Client: The site I'm aiming at has a tryptophan in a loop, on the bacterial putative stress protein known as general stress protein 26.

The target sequence is: MEEKVKNFILELMGEHNIMTLATIREDGYPQATTVAYANDGLTIYAVVSPDSQKVHNIKKCNKVSLTIDRDYEDWNQIKGLSMGAIAEIVTDPDEFERAIAILENKFPQIASMSWHPTAETVALLKITPKVISVLNYALGFGHTDLIEV

My starting minibinder is: NQRRRFVFMLLRIFLKMRAKGFTPKQALEFFRIFFDLDPNSPSYREAARYLDLAERGGDEVIEEILRRQ

Predicted complex (target, then binder):
Amino acid sequence: MEEKVKNFILELMGEHNIMTLATIREDGYPQATTVAYANDGLTIYAVVSPDSQKVHNIKKCNKVSLTIDRDYEDWNQIKGLSMGAIAEIVTDPDEFERAIAILENKFPQIASMSWHPTAETVALLKITPKVISVLNYALGFGHTDLIEV
Amino acid sequence: NQRRRFVFMLLRIFLKMRAKGFTPKQALEFFRIFFDLDPNSPSYREAARYLDLAERGGDEVIEEILRRQ
Repeated sequence: MEEKVKNFILELMGEHNIMTLATIREDGYPQATTVAYANDGLTIYAVVSPDSQKVHNIKKCNKVSLTIDRDYEDWNQIKGLSMGAIAEIVTDPDEFERAIAILENKFPQIASMSWHPTAETVALLKITPKVISVLNYALGFGHTDLIEV
Repeated sequence: NQRRRFVFMLLRIFLKMRAKGFTPKQALEFFRIFFDLDPNSPSYREAARYLDLAERGGDEVIEEILRRQ
């Protein structure tokens, strides 16, 4: 991956707080929901309720898709990400602790709640990108990069 | 069980949000967005029942529930 494109992806991830995450239901319909996230490099972390439909979907089929974007009034400024990825539930205690710290750094409002999450209280999603489509219309209307990770 | 532990974590967050001036409805909306808490899930229904108790009887109801666990 070209370093300039990687830096643009990471900047976009840092500029947004929520993503649209699509998972595959057992009946074959996609389910798209809004989820708060944080990242460590290209790896994306999110906490969700352990009995959410998303957790059930991921355990059944770990292939997911997501977008990180917003509405743009100026179409020459359109930028955003669309990804195909693999989702997992984090069980390793050290990774869990590191991911929670990353989430608390991005969302100080949850850090202030002294919520003390553990793998026994929340489901922590780890999302590993495999293919990234990057929109960057500032480089030209319609400019898109397709990256295999 | 994991659901009960999760709900009790939500109740601890709820009390912190109440101390900051948020309403029970605002707390539920935060839970929906941040934890992707499905309104049809057992966890949402249980949390909503406890928060309804707090609206009727005050936030000390929640403090007592957490203390007894």

Consultant: That tryptophan is the target's W115, part of a hydrophobic patch with V47, F107, I110 and M113 that the binder's first two helices cover. The binder's following loop lies along a more polar stretch, target S49 to K54. All structures and outcomes here come from computation, not experiment.

Client: With F6→Y and L37→I, does the binder become less sticky toward the target?

Consultant: Yes, it is predicted to be less sticky. In the first helix, Y6 keeps the same target neighbours, S49, P50, T121 and V122. Loop residue 37 loses its faint touch on target S49, and binder F34 slips off target V47 and W115. Either mutation could be responsible.

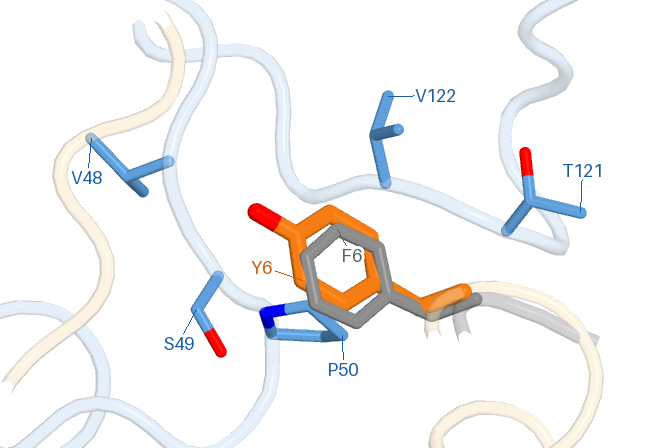
F6→Y near target S49, P50 and V122, with the old side chain gray, the new one orange and target residues blue. Throughout, dashed lines are the polar contacts of just the one model drawn; some don't hold up in repeat predictions, and the text doesn't count them.

Client: Is R12→H with S41→E something I'd regret ordering?

Consultant: Not really; predicted binding is about unchanged. The first helix gives up only a glancing contact with target W115. In the loop, E41 reaches target S52 but brings negative charge near target D51, so gains and costs may cancel. The starting design remains the current lead.

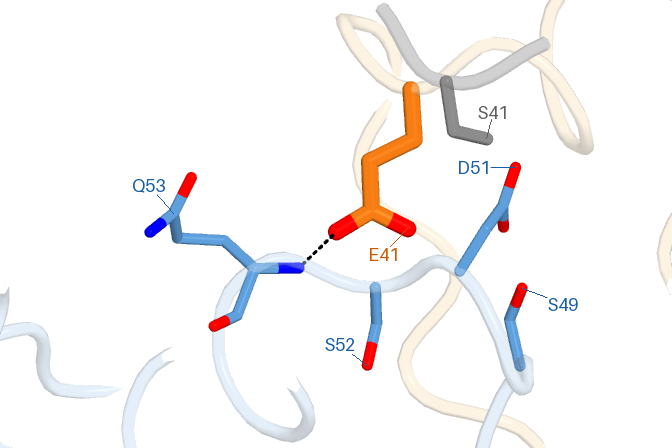
S41→E beside target S49, D51 and S52.

Client: Do Q2→H and F30→Y make it a weaker binder?

Consultant: Yes, weaker in the prediction. At the binder's tip, H2 adds hydrogen bonds to the backbone of target E120 and T121. In the second helix, Y30 keeps target I110 and adds Q109. These extra contacts don't explain the decline.

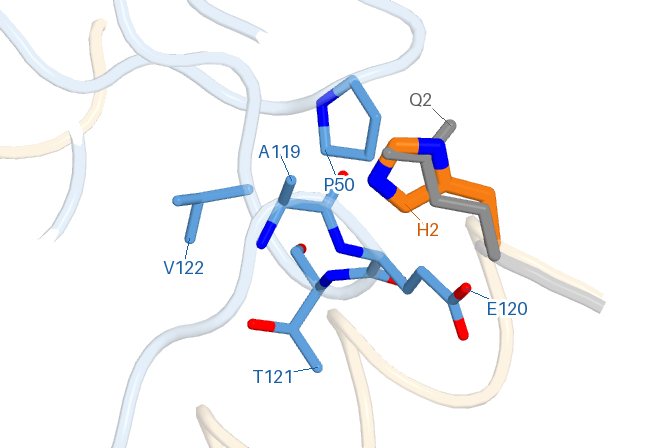
Q2→H among target P50, A119, E120 and T121.

Client: Claim: the variant with R32→M and S41→D binds about as well as the current lead. True or false?

Consultant: False; it is predicted to bind better and becomes the current lead. D41 hydrogen-bonds to target S49, despite the like charge of target D51 nearby. M32, in the second helix, grazes target T34, where arginine had no lasting contact. The new bond plausibly helps, though neither mutation is tested alone.

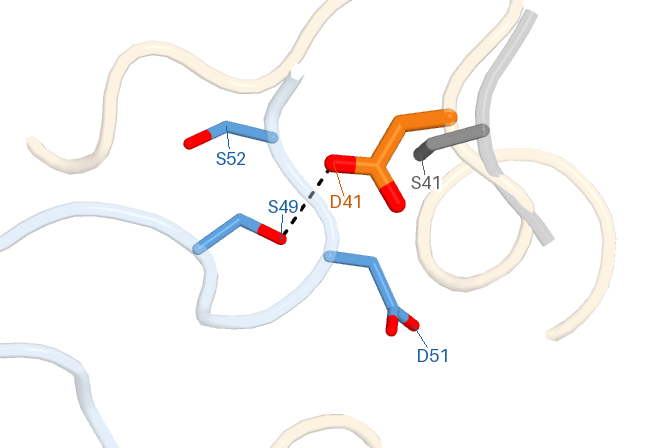
S41→D next to target S49, D51 and S52.

Client: Is D41→R predicted to strengthen or weaken binding?

Consultant: To weaken it. Arginine removes the like-charge pairing and hydrogen-bonds to target Q53 and the D51 backbone, but gives up the S49 bond. Binder D36 also loses its hold on target T33 and V35. The long side chain may unsettle the loop.

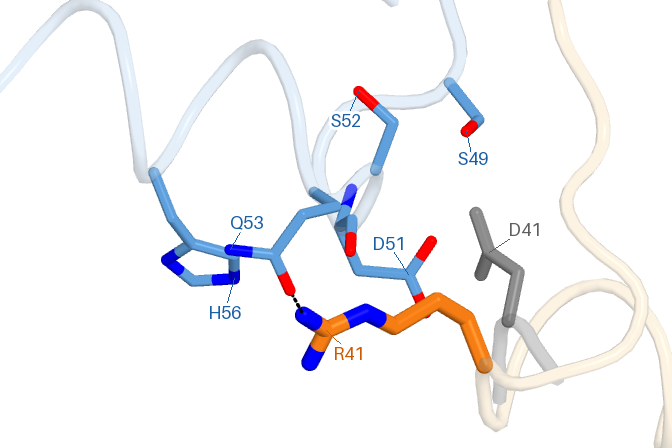
D41→R with target S49, D51, Q53 and H56.

Client: Rate D36→V: helps, hurts, or neutral?

Consultant: It hurts predicted binding badly. Valine keeps this loop position against target V35 and V48, but loses the hydrogen bond to target T33 and the salt bridge with K54. Its branched side chain may also restrict the loop's shape.

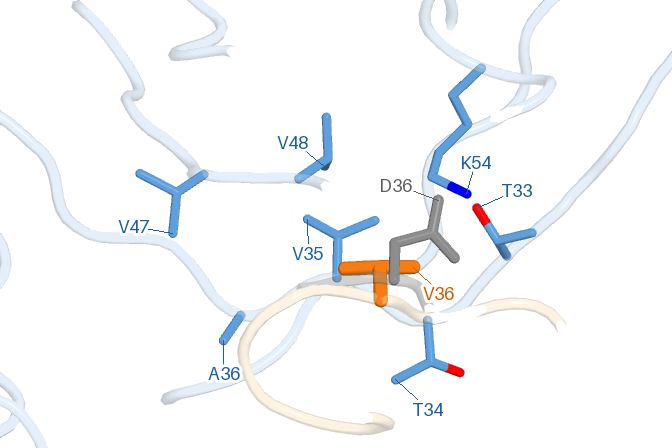
D36→V amid target T33, V35, V48 and K54.

Client: With F6→V, does the binder become less sticky?

Consultant: Yes, far less, by prediction. The model cannot place the binder reliably, so I have no new contacts to describe. Valine is probably too small to replace a ring spanning target S49, P50, T121 and V122.

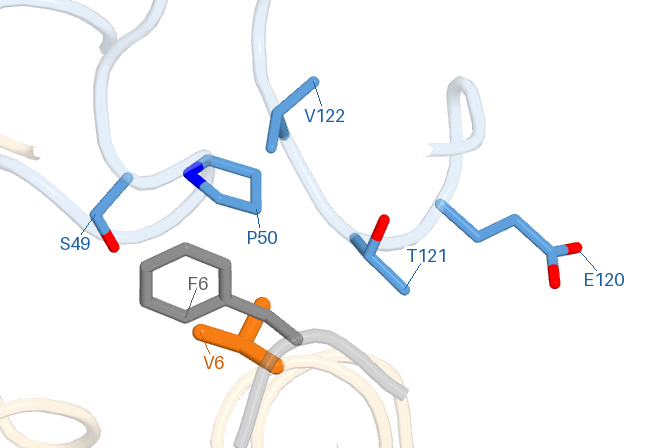
F6→V by target S49, P50, T121 and V122.

Client: Would I regret ordering D36→G?

Consultant: No, it improves predicted binding and becomes the current lead. The salt bridge goes, but the glycine backbone hydrogen-bonds to target K54. Binder I33 now meets target I18, and D41 shifts to target S52 and the Q53 backbone. So losing the charge alone is unlikely to explain valine's result; glycine probably lets the loop settle in a way valine cannot.

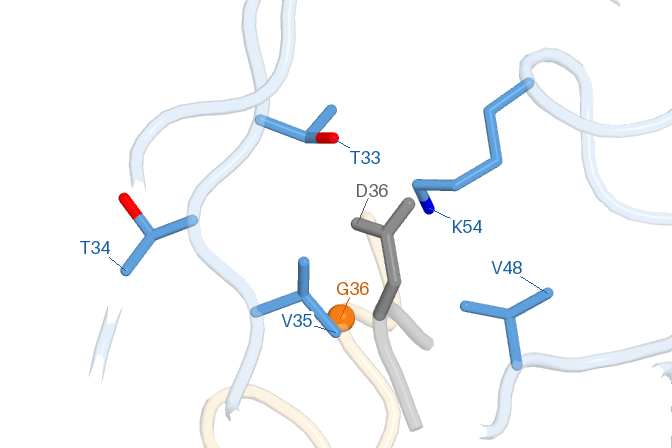
D36→G near target T33, V48 and K54.

Client: Do F35→Y and D41→E make it a weaker binder?

Consultant: Yes, much weaker in the model. At the end of the second helix, Y35 stays against target V47 but trades its nonpolar contact with W115 for a hydrogen bond. E41 loses the bond to the target's Q53 backbone. A hydroxyl may suit this greasy spot poorly, though both mutations are suspects.

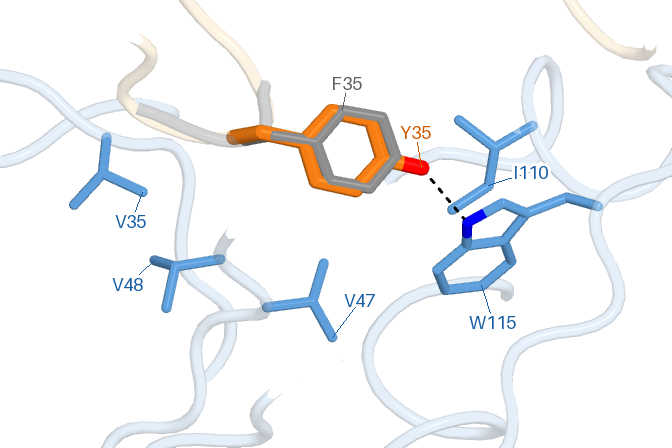
F35→Y with target V47, I110 and W115.

Client: Claim: the K20→R variant and the current lead bind about equally. True or false?

Consultant: True, according to the prediction. Late in the first helix, arginine keeps lysine's hydrogen bond to target S112, adds one to its backbone and leans on M113. The additions bring no clear gain, so K20 stays.

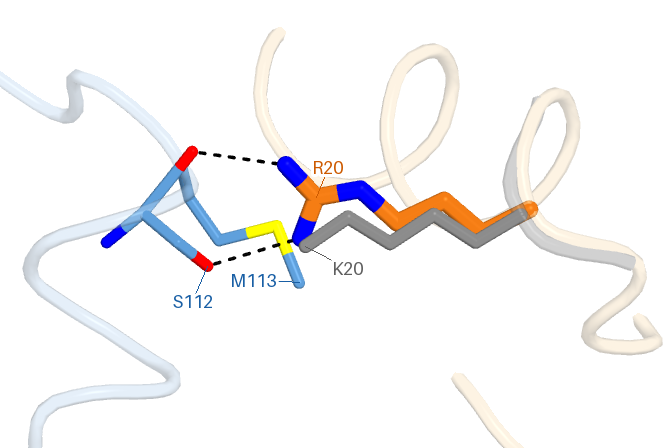
K20→R beside target S112 and M113.

Client: Are F6→K and F35→Y together predicted to strengthen or weaken binding?

Consultant: To weaken it greatly, and no trustworthy arrangement emerges. Lysine puts a charge where a ring lay against target P50 and V122, while tyrosine adds polarity beside V47 and W115. I can't divide the blame.

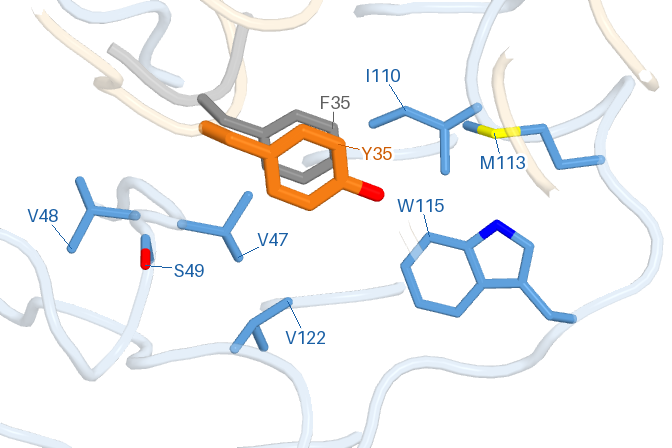
F35→Y among target V47, M113 and W115.

Client: Rate R3→P with D38→E: helps, hurts, or neutral?

Consultant: It helps predicted binding, so both mutations enter the current lead. P3 still touches target D51, without arginine's salt bridge. In the loop, the longer E38 reaches target T33, where aspartate had no stable partner. Binder Q2 gains target T121 and the V122 backbone, and F6 gains V48. The first helix may sit better, but neither mutation can claim that alone.

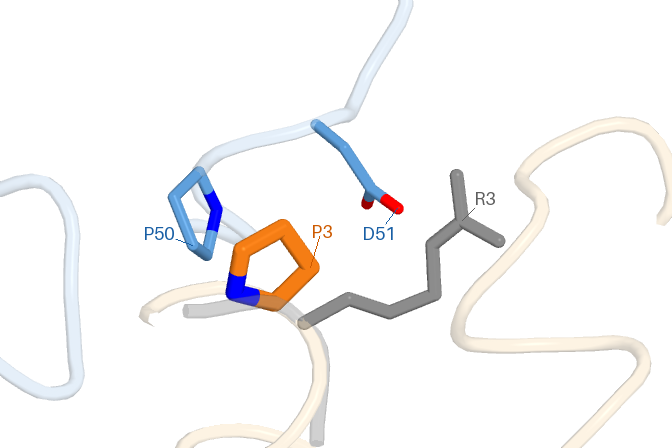
R3→P next to target P50 and D51.

Client: With I13→L and F34→R, does the binder become less sticky?

Consultant: Yes, far less sticky in the prediction. In the first helix, L13 keeps target M113 and W115. In the second, R34 stays near target A36, F107 and I110 but loses W115. A charge inside this hydrophobic patch is the likelier culprit.

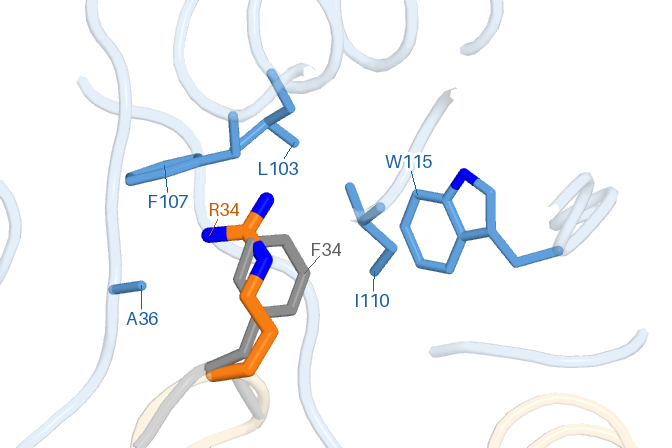
F34→R facing target A36, F107, I110 and W115.

Client: Is F34→W with F35→I something I'd regret ordering?

Consultant: Probably; predicted binding gets much worse. W34 loses target F107, and I35 holds target V47 but no longer W115. Both replacements are hydrophobic, which suggests that shape matters here too.

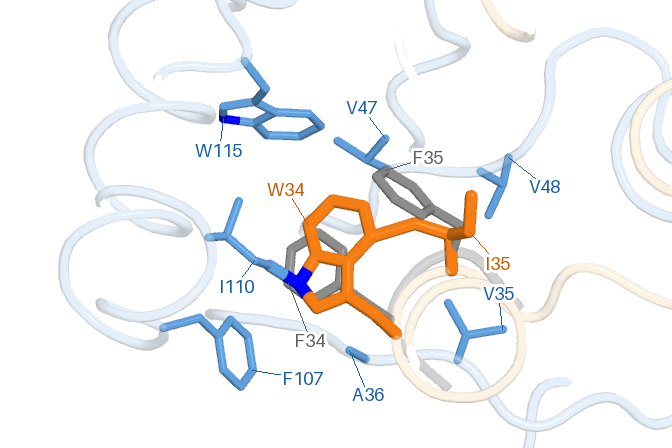
F34→W and F35→I against target V47, F107, I110 and W115.

Client: Do F34→Y and D41→N make it a weaker binder?

Consultant: Yes, far weaker, as modelled. Y34 gains a hydrogen bond to target Q109 but loses W115. N41 bonds to target D51 and leaves S52 and Q53. Either could be costly, although every substitution at binder position 34 has come with a large drop.

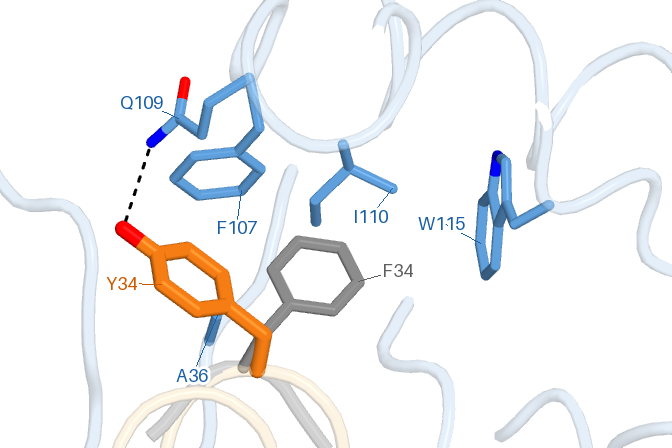
F34→Y near target F107, Q109, I110 and W115.

Client: Claim: the variant with F30→Y alone binds about as well as the current lead. True or false?

Consultant: True, about equally in the model, so F30 stays. Tyrosine again keeps target I110 and adds Q109, apparently finding room for its hydroxyl. That points to Q2→H as the earlier liability, though the lead has changed since.

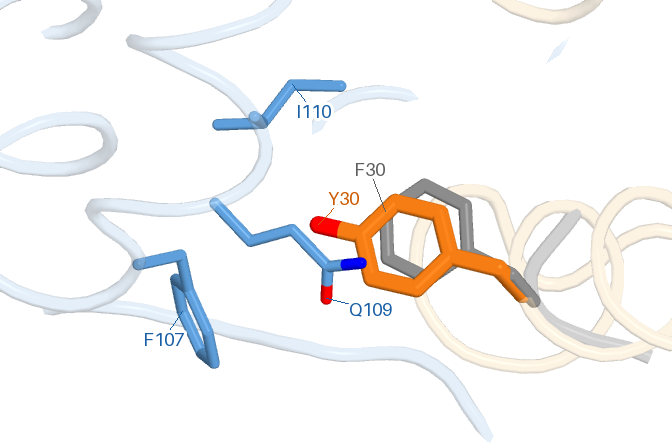
F30→Y beside target F107, Q109 and I110.

Client: Is P3→G predicted to strengthen or weaken binding?

Consultant: Neither; predicted binding stays about the same. Glycine only skims target P50 and D51, so proline's contact with D51 seems to contribute little. P3 stays.

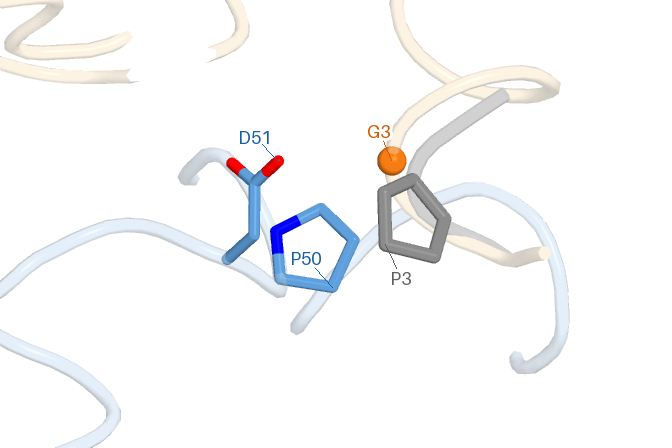
P3→G by target P50 and D51.

Client: Which design comes out best overall?

Consultant: The current lead, carrying R3→P, R32→M, D36→G, D38→E and S41→D. It is predicted to bind far better than the start, with a confidently modelled interface.

Its sequence is: NQPRRFVFMLLRIFLKMRAKGFTPKQALEFFMIFFGLEPNDPSYREAARYLDLAERGGDEVIEEILRRQ

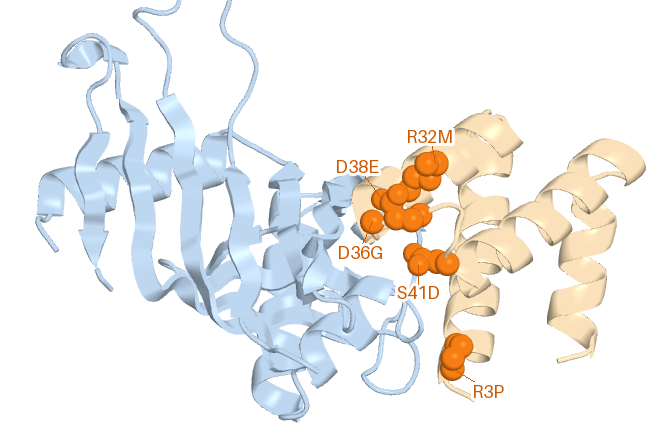
The final complex, with the target pale blue, the binder pale orange and side chains that differ from the start as orange spheres.

Client: What does this target want from a binder?

Consultant: The predictions favor phenylalanine at binder positions 6, 34 and 35. F6 covers target V48, S49, P50 and V122, while F34 and F35 meet W115 and its hydrophobic neighbours. Binder M9, I13 and M17 extend that nonpolar cover over target W115 and M113, and Q2 hydrogen-bonds to the target's A119 and V122 backbone.

In the binder's loop, they favor glycine at 36, bonding to target K54 through its backbone, and a short aspartate at 41, near target S52 and Q53. Binder positions 3, 20 and 30 tolerate the swaps tried individually.

They argue against valine at 36, arginine at 41, and shrinking, charging or reshaping the three key phenylalanines, although the evidence at 34 and 35 comes from paired mutations. Extra hydrogen bonds or salt bridges are no guarantee of better predicted binding; keeping the hydrophobic fit around target W115 appears to matter more.